# Substitutions in a minibinder for an IS200-like transposase domain

The target was a transposase IS200-like domain-containing protein from Xanthomonadales, or possibly one domain of it: MPRQPRLELPGVPLHVTQRGVNRCAIFLDDEDRHHYRRVLREACRRHGVCVHAFVLMDNHVHLLLSAVQSGVISQALRRAGQAYVQAFNLRHGRCGTLWQGRFKSSLVDSDAYALRVIRYIELNPVRAAMVERPDHYRWSSVHTTSPRFQ

The starting design was a 68-residue minibinder: MSELERKVEIYNEILADITQEMSDVLEAMEKSGGEEFDRLADYHEFLMEEHNKVMRKKLEVLKKIAAQ

Predicted complex (target, then binder):
Amino acid sequence: MPRQPRLELPGVPLHVTQRGVNRCAIFLDDEDRHHYRRVLREACRRHGVCVHAFVLMDNHVHLLLSAVQSGVISQALRRAGQAYVQAFNLRHGRCGTLWQGRFKSSLVDSDAYALRVIRYIELNPVRAAMVERPDHYRWSSVHTTSPRFQ
Amino acid sequence: MSELERKVEIYNEILADITQEMSDVLEAMEKSGGEEFDRLADYHEFLMEEHNKVMRKKLEVLKKIAAQ
């Protein structure tokens, strides 16, 4: 099937989901999460991408992103994803792909839906019974200001 | 209104309906667990893909309008 470009519109938030291959964990410990945050933050800064919400689960991530320039969200995610896979494989002694294909995404074209997406993202750890309250999970945007990374 | 403009309006209505359904599904997911949550999550992902398909069609029509 031919690869289609991701839908990105200037100023319109993009809900992004990305999972590990074969339902495998993409973060084995907090150091992996630290590294992912670092490479994601740098890629987003480099490409002019704003991070509105995020959560780093065990085997997937959810992001809500926007940019004023079309195509830069995909570029940032590709850069961050490649850098992370390289580091993960080196650190854990593995080779090959980590991500299950390309990230999935959808434009968030209403304010009401955007608020529900943010709530969904930040409540993921509570729903997964990892914590009792959203602000108890360290690896989400609940603790950050706008932009959602420091 | 031109034929292309009518198509854009139809796509806008379809997109709004899909977005509302996605919003409703996320709301239902907050109140669910277990197998129901998983079913709703799969349905939400399906709706995301349907939204993408309709949006691509709308953007193709908008490009045609801009080229006139």
């Amino acid at each position: 099937m031919p690869r289609q470009p991701r839908l990105e519109l200037p100023g319109v938030p993009l809900h992004v989901t990305q999972r590990g291959v074969n339902r495998c964990a993409i973060f084995l410990d907090d150091e992996d999460r630290h590294h992912y945050r670092r490479v994601l933050r740098e890629a987003c800064r480099r490409h002019g991408v704003c991070v509105h919400a995020f959560v780093l689960m065990d085997n997937h991530v959810h992001l809500l992103l926007s940019a004023v320039q079309s195509g830069v969200i995909s570029q940032a995610l590709r850069r961050a994803g490649q850098a992370y896979v390289q580091a993960f494989n080196l650190r854990h002694g593995r080779c090959g792909t980590l991500w299950q294909g390309r990230f999935k995404s959808s434009l968030v074209d209403s304010d009401a839906y955007a608020l529900r997406v943010i709530r969904y993202i930040e409540l993921n750890p509570v729903r997964a019974a990892m914590v009792e309250r959203p602000d108890h999970y360290r690896w989400s945007s609940v603790h950050t200001t706008s932009p959602r990374f420091q | 209104m031109s034929e292309l403009e009518r198509k854009v309006e139809i796509y806008n209505e379809i997109l709004a309906d899909i977005t509302q359904e996605m919003s409703d599904v996320l709301e239902a997911m907050e109140k669910s667990g277990g197998e129901e949550f998983d079913r709703l999550a799969d349905y939400h992902e399906f709706l995301m893909e349907e939204h993408n398909k309709v949006m691509r069609k709308k953007l193709e029509v908008l490009k045609k309008i801009a080229a006139q």

The site on the target included a helical face carrying Tyr113, Arg116, Arg119 and Tyr120, a strand running from Lys104 to Leu107, and loops around Asp109 and Gln4 to Leu9. The binder's first helix lay against the helical face, while its second ran past the strand toward the N-terminal loop. All structures and effects on binding described here were computed, and none was tested experimentally.

Each step altered the working design, meaning the best one so far, and was judged against it.

1. For the threonine 19 to methionine variant, the predicted strength of binding shrank sharply. On the binder's first helix, Thr19 had hydrogen-bonded to the target's Asp109 and rested against its Tyr113. Methionine is longer and has no hydroxyl, which may have spoiled that fit, but the variant could not be placed reliably on the target. Threonine stayed.

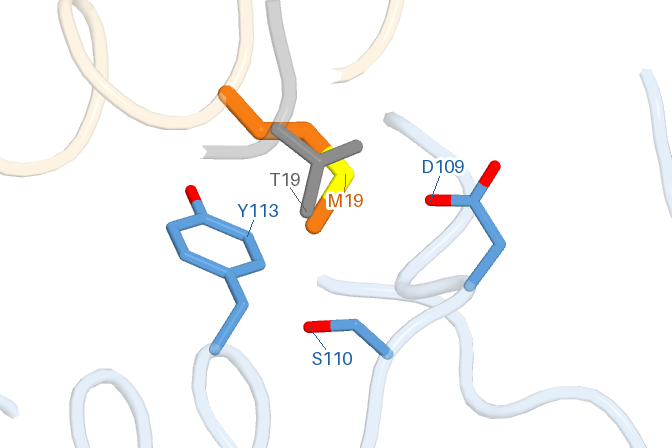
Threonine 19 to methionine, with the old side chain in gray, the new one in orange, and target residues Asp109, Ser110 and Tyr113 in blue. Here and below, any dashes link polar atoms that lie close in one sampled model; a bond that most other predictions lack is treated as absent in the text.

2. Arginine 56 to methionine: probably a worse binder, by prediction. From the second helix, the arginine had lain against the target's Gln4 and Leu7, hydrogen-bonding to Gln4 and the backbone of Pro5. Methionine kept only the Leu7 contact, suggesting that a greasy chain could not replace hydrogen-bond donors beside this loop. Arginine was retained.

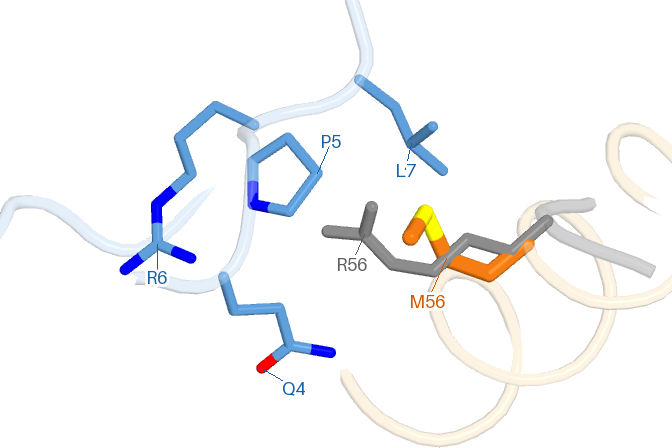
Arginine 56 to methionine beside target residues Gln4, Pro5, Arg6 and Leu7.

3. Think of alanine 41 to methionine as an upgrade to predicted binding. Alanine, on the second helix, had made no lasting contact with the target. Methionine reached the target's strand residues Thr17, Arg19 and His60, apparently filling unused space. Nearby, the binder's Phe37 and Asp38 gained contacts with the target's His60 and Arg23, respectively. This variant became the working design.

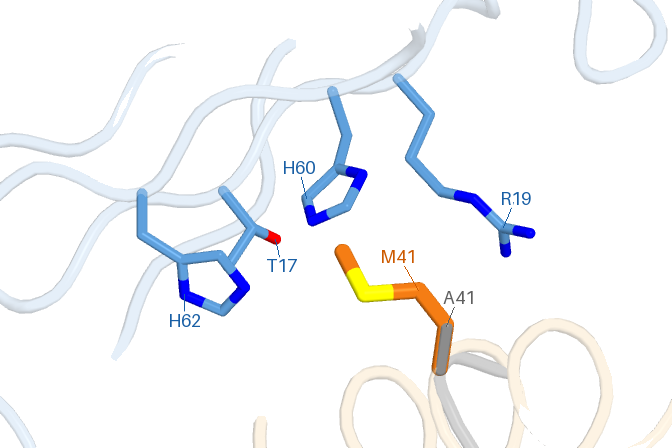
Alanine 41 to methionine near target residues Thr17, Arg19, His60 and His62, with the old binder overlaid on the new pose.

4. Following leucine 15 to phenylalanine, the target was expected to be bound far less well than by the working design. Both side chains only grazed the target's Asp109, so the contacts did not explain the drop. The ring may have disturbed the binder's own packing. Leucine stayed.

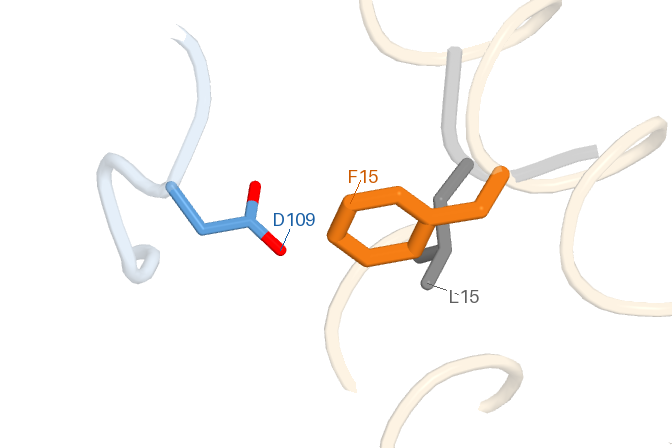
Leucine 15 to phenylalanine near the target's Asp109.

5. Serine 23 to phenylalanine, together with methionine 48 to tyrosine, made modelled binding weaker. Serine had touched the target's Arg116, whereas phenylalanine also spread over its His15, Tyr113, Val117 and Tyr120. Tyrosine preserved methionine's strand contacts and added a hydrogen bond to the target's His15. However, the binder's Leu26 lost its hold on target residues Tyr113, Arg116 and Val117, perhaps crowded out by the phenylalanine. Neither substitution could be blamed alone, and both were dropped.

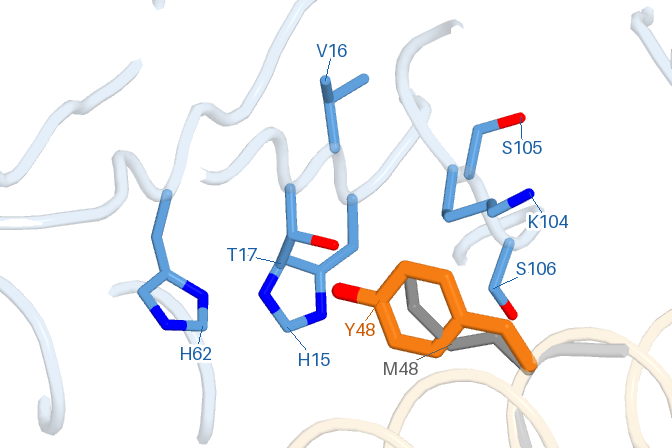
Methionine 48 to tyrosine among target residues His15, Thr17, Lys104, Ser105 and Ser106.

6. Glutamate 27 to aspartate with phenylalanine 37 to alanine: the prediction was a poorer binder. The shorter acid still formed a salt bridge with the target's Arg116, but alanine gave up the ring's contact with the target's His60. Lost aromatic packing was a plausible cause, although the paired substitutions left that unproven. Neither was kept.

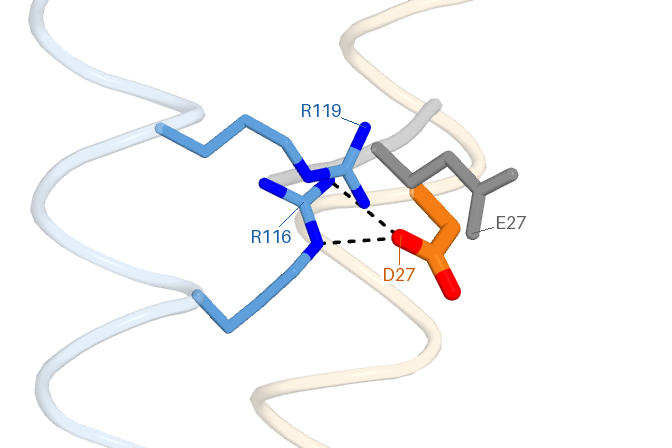
Glutamate 27 to aspartate beside target residues Arg116 and Arg119.

7. Asparagine 52 to tyrosine amounted to a large downgrade in computed binding. The asparagine had hydrogen-bonded to the backbone of the target's Ser105, a job well suited to a compact amide. A bulky ring may not have fitted so close to the strand, though no dependable arrangement of the complex emerged to show it. Asparagine remained.

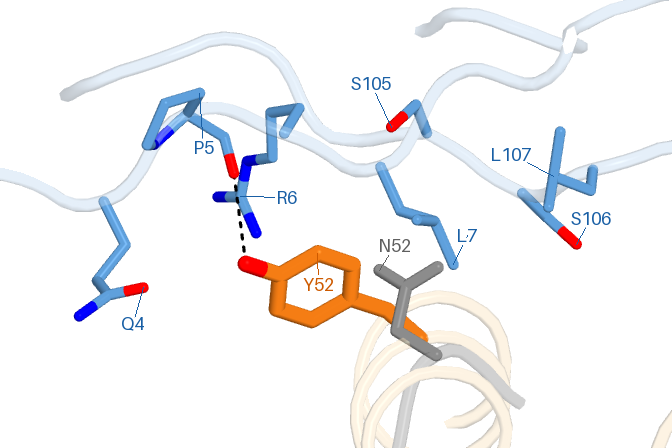
Asparagine 52 to tyrosine with the target's Gln4 to Leu7 and Ser105 to Leu107.

8. After methionine 41 to tryptophan and asparagine 52 to tyrosine, the predicted grip on the target was far weaker than the working design's. The binder's placement was again uncertain, leaving it unclear what replaced methionine's packing and asparagine's hydrogen bond. Since the tyrosine alone had already caused a large drop, this step said little about tryptophan. Both were discarded.

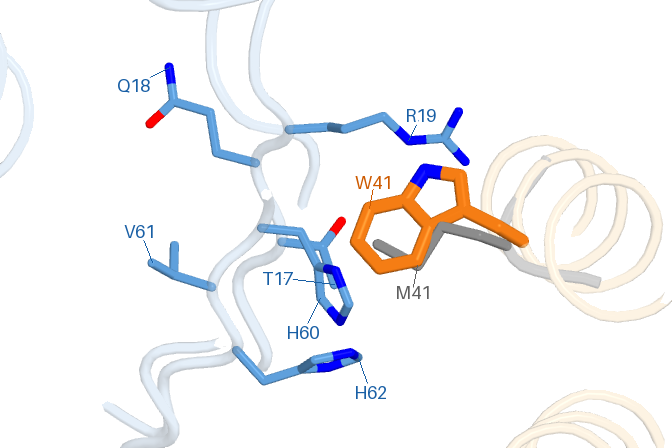
Methionine 41 to tryptophan near target residues Thr17, Arg19, His60 and His62.

9. Leucine 15 to alanine made predicted binding weaker. Leucine's faint touch on the target's Asp109 disappeared, as did a contact between the binder's Met55 and that same aspartate. With both a larger and a smaller side chain faring worse, leucine may have been the size needed to support the binder's own helices. It was left in place.

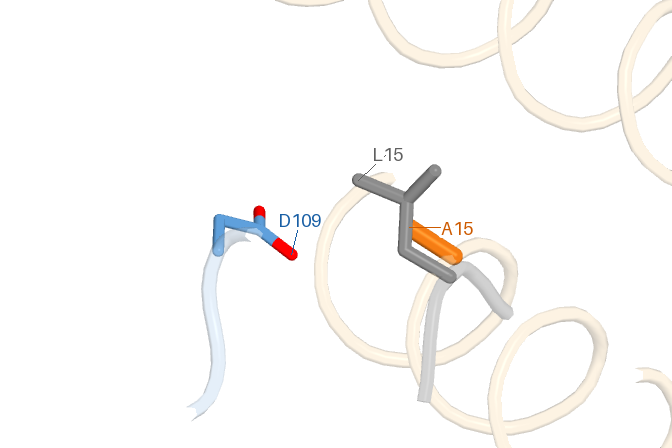
Leucine 15 to alanine near the target's Asp109.

10. Computed binding strength fell for the methionine 22 to serine variant. Both residues sat against the target's Tyr113, so the contact partner was unchanged. A small, polar serine presumably covered the aromatic ring less well than a long, nonpolar methionine. The working design kept Met22.

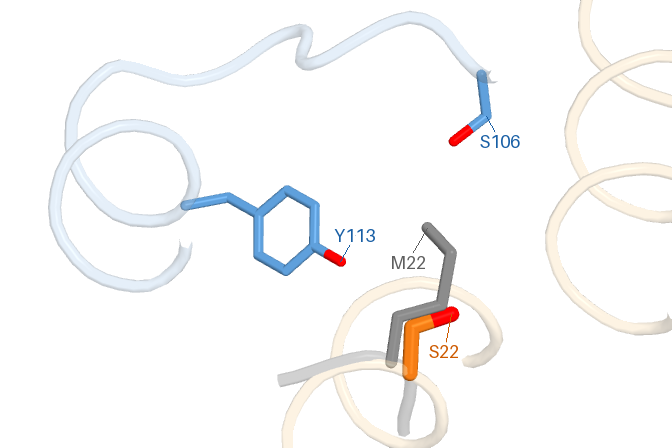
Methionine 22 to serine beside target residues Ser106 and Tyr113.

11. Leucine 15 to glutamate plus leucine 26 to phenylalanine: probably a much worse binder, as modelled. Glutamate put a negative charge beside the target's negative Asp109. At binder position 26, phenylalanine kept leucine's contacts with the target's His15, Val117 and Tyr120 but lost those with Tyr113 and Arg116, and the binder's Met29 came away from the target's Tyr120. Repulsion, poorer packing or the loss of Leu15's support could each have contributed. Both leucines stayed.

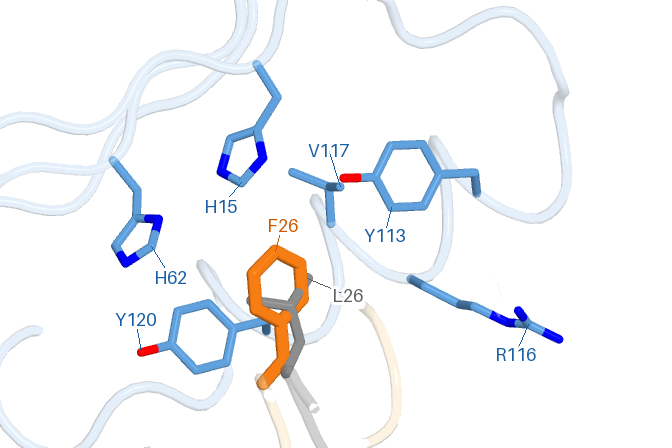
Leucine 26 to phenylalanine among target residues His15, Tyr113, Arg116, Val117 and Tyr120.

12. Think of methionine 41 to histidine, paired with arginine 56 to phenylalanine, as a steep downgrade to expected binding. Histidine traded methionine's packing for a hydrogen bond to the target's His62, and the binder's Phe37 left the target's His60. Phenylalanine lay against the target's Pro5 and Leu7 but could not supply arginine's hydrogen bonds. That echoed step 2, although each substitution's share was unknown. The pair was set aside.

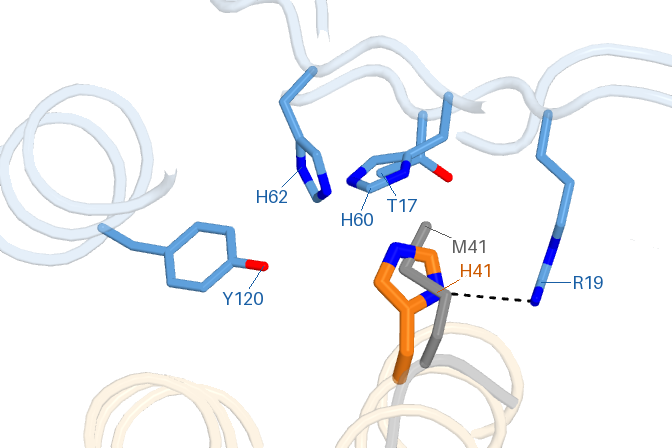
Methionine 41 to histidine near target residues Thr17, Arg19, His60 and His62.

13. Following methionine 41 to tyrosine and histidine 44 to glutamine, the target was predicted to be bound better than by the working design. Tyrosine lost methionine's contact with the target's Thr17 but lay against its Arg19 and His60, whose flat groups make good partners for an aromatic ring. Glutamine gave up histidine's hydrogen bond to the target's Tyr113 and only brushed its His15, Thr17 and His62. Elsewhere, the binder's Ser32 and Phe37 engaged the target's Arg127, and the binder's Glu30 gained a salt bridge to the target's Arg116. This comparison could not divide the credit, and both substitutions entered the working design.

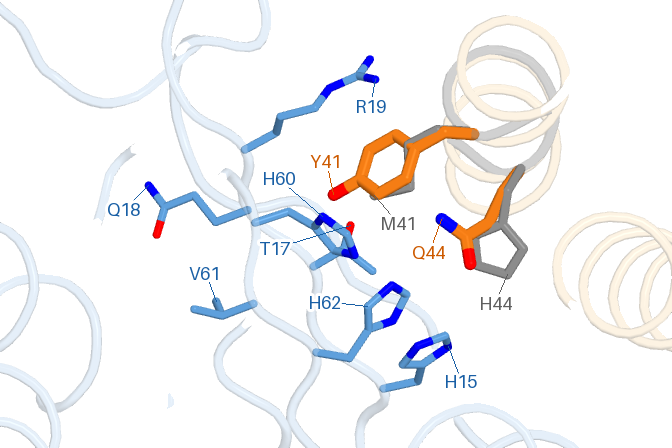
Methionine 41 to tyrosine and histidine 44 to glutamine with target residues His15, Thr17, Arg19, His60 and His62.

14. Aspartate 42 to proline weakened modelled binding. The aspartate had formed salt bridges with the target's Arg19 and Arg23, while proline scarcely reached Arg19. Proline also lacks the backbone NH that helices use for hydrogen bonding, so it may have distorted the second helix as well as removing a useful charge. Aspartate was retained.

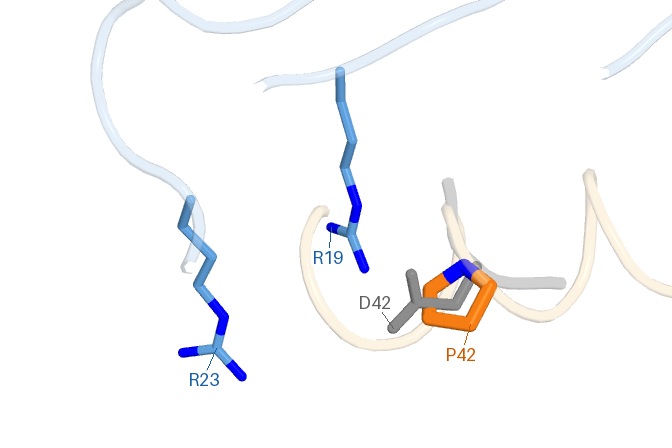
Aspartate 42 to proline beside target residues Arg19 and Arg23.

15. For the tyrosine 41 to methionine variant, predicted binding strength declined. Methionine touched the target's Thr17 and His62 as well as Arg19 and His60. Yet the binder's Ser32 and Phe37 let go of the target's Arg127, and the binder's Glu30 lost its salt bridge to the target's Arg119. Because the binder's Gln44 was unchanged, this step isolated a benefit from tyrosine, which perhaps seated the whole binder more favorably. Tyr41 stayed.

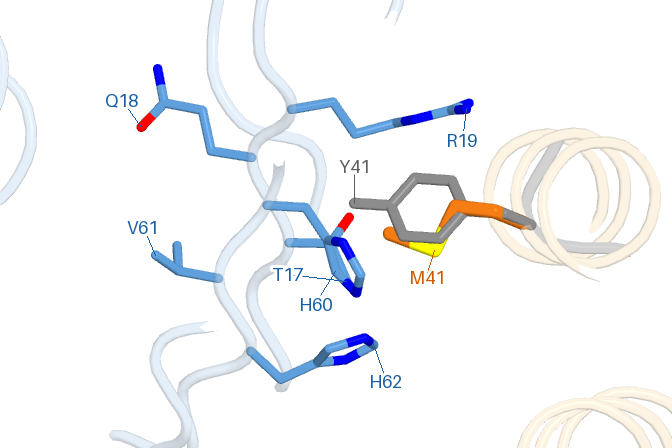
Tyrosine 41 to methionine near target residues Thr17, Arg19, His60 and His62.

16. Glutamate 30 to tyrosine: likely a worse binder, according to the prediction. The glutamate had formed salt bridges with the target's Arg116 and Arg119 and leaned on its Leu123. Tyrosine merely skimmed Arg119 and Leu123, suggesting that a neutral ring was a poor replacement for an acid at this positive patch. Glutamate was kept.

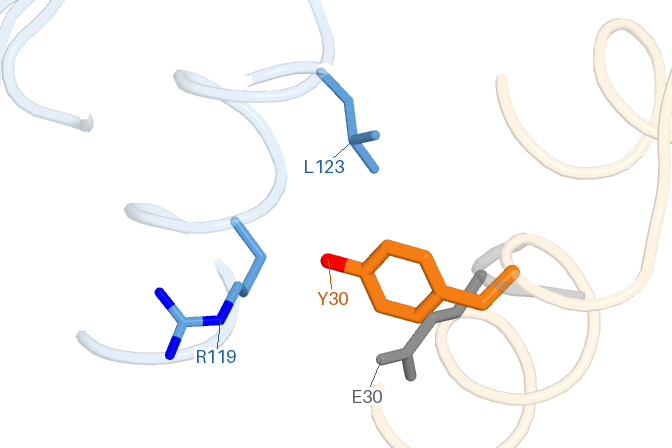
Glutamate 30 to tyrosine near target residues Arg119 and Leu123, with the old binder overlaid on the new pose.

The best design overall came from step 13 and differed from the start by alanine 41 to tyrosine and histidine 44 to glutamine. It was predicted to bind far better than the starting design, with a confidently modelled interface.

Its sequence was: MSELERKVEIYNEILADITQEMSDVLEAMEKSGGEEFDRLYDYQEFLMEEHNKVMRKKLEVLKKIAAQ

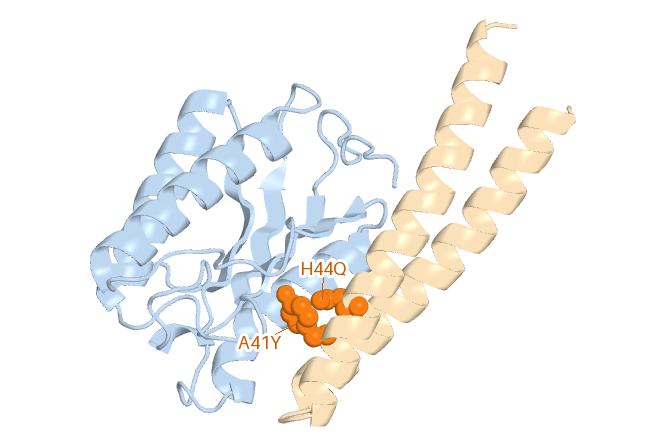
The whole final complex, with the target in pale blue, the binder in pale orange, and side chains that differ from the start as orange spheres.

Along the binder's first helix, the predictions favor a small, polar Thr19 and nonpolar Met22, Leu26 and Met29 against the target face running from Tyr113 to Tyr120. Acids at binder positions 27 and 30 complement the target's Arg116 and Arg119. Leucine is preferred at position 15, even though it hardly meets the target.

Along the second helix, they favor a substantial side chain at position 41 against the target's Arg19 and His60. Methionine did better than alanine, and tyrosine better still alongside glutamine 44, whose own contribution was unresolved. Around it, the favored binder keeps an aromatic Phe37, acidic Asp38 and Asp42 facing the target's arginines, and Met48 and Met55 for packing. It also needs hydrogen-bonding side chains, Asn52 and Arg56, to meet the target's backbone at Ser105 and Pro5.

The predictions argue against swapping those hydrogen-bonding groups for greasy or bulky ones, removing acids that face arginines, shrinking Met22, or putting proline in the second helix. More tentatively, they discourage an acid beside the target's Asp109 and aromatic rings at binder positions 23 and 26. Above all, they favor filling unused space while preserving neighboring interactions, since a side chain that touched more of the target did not always make a better design.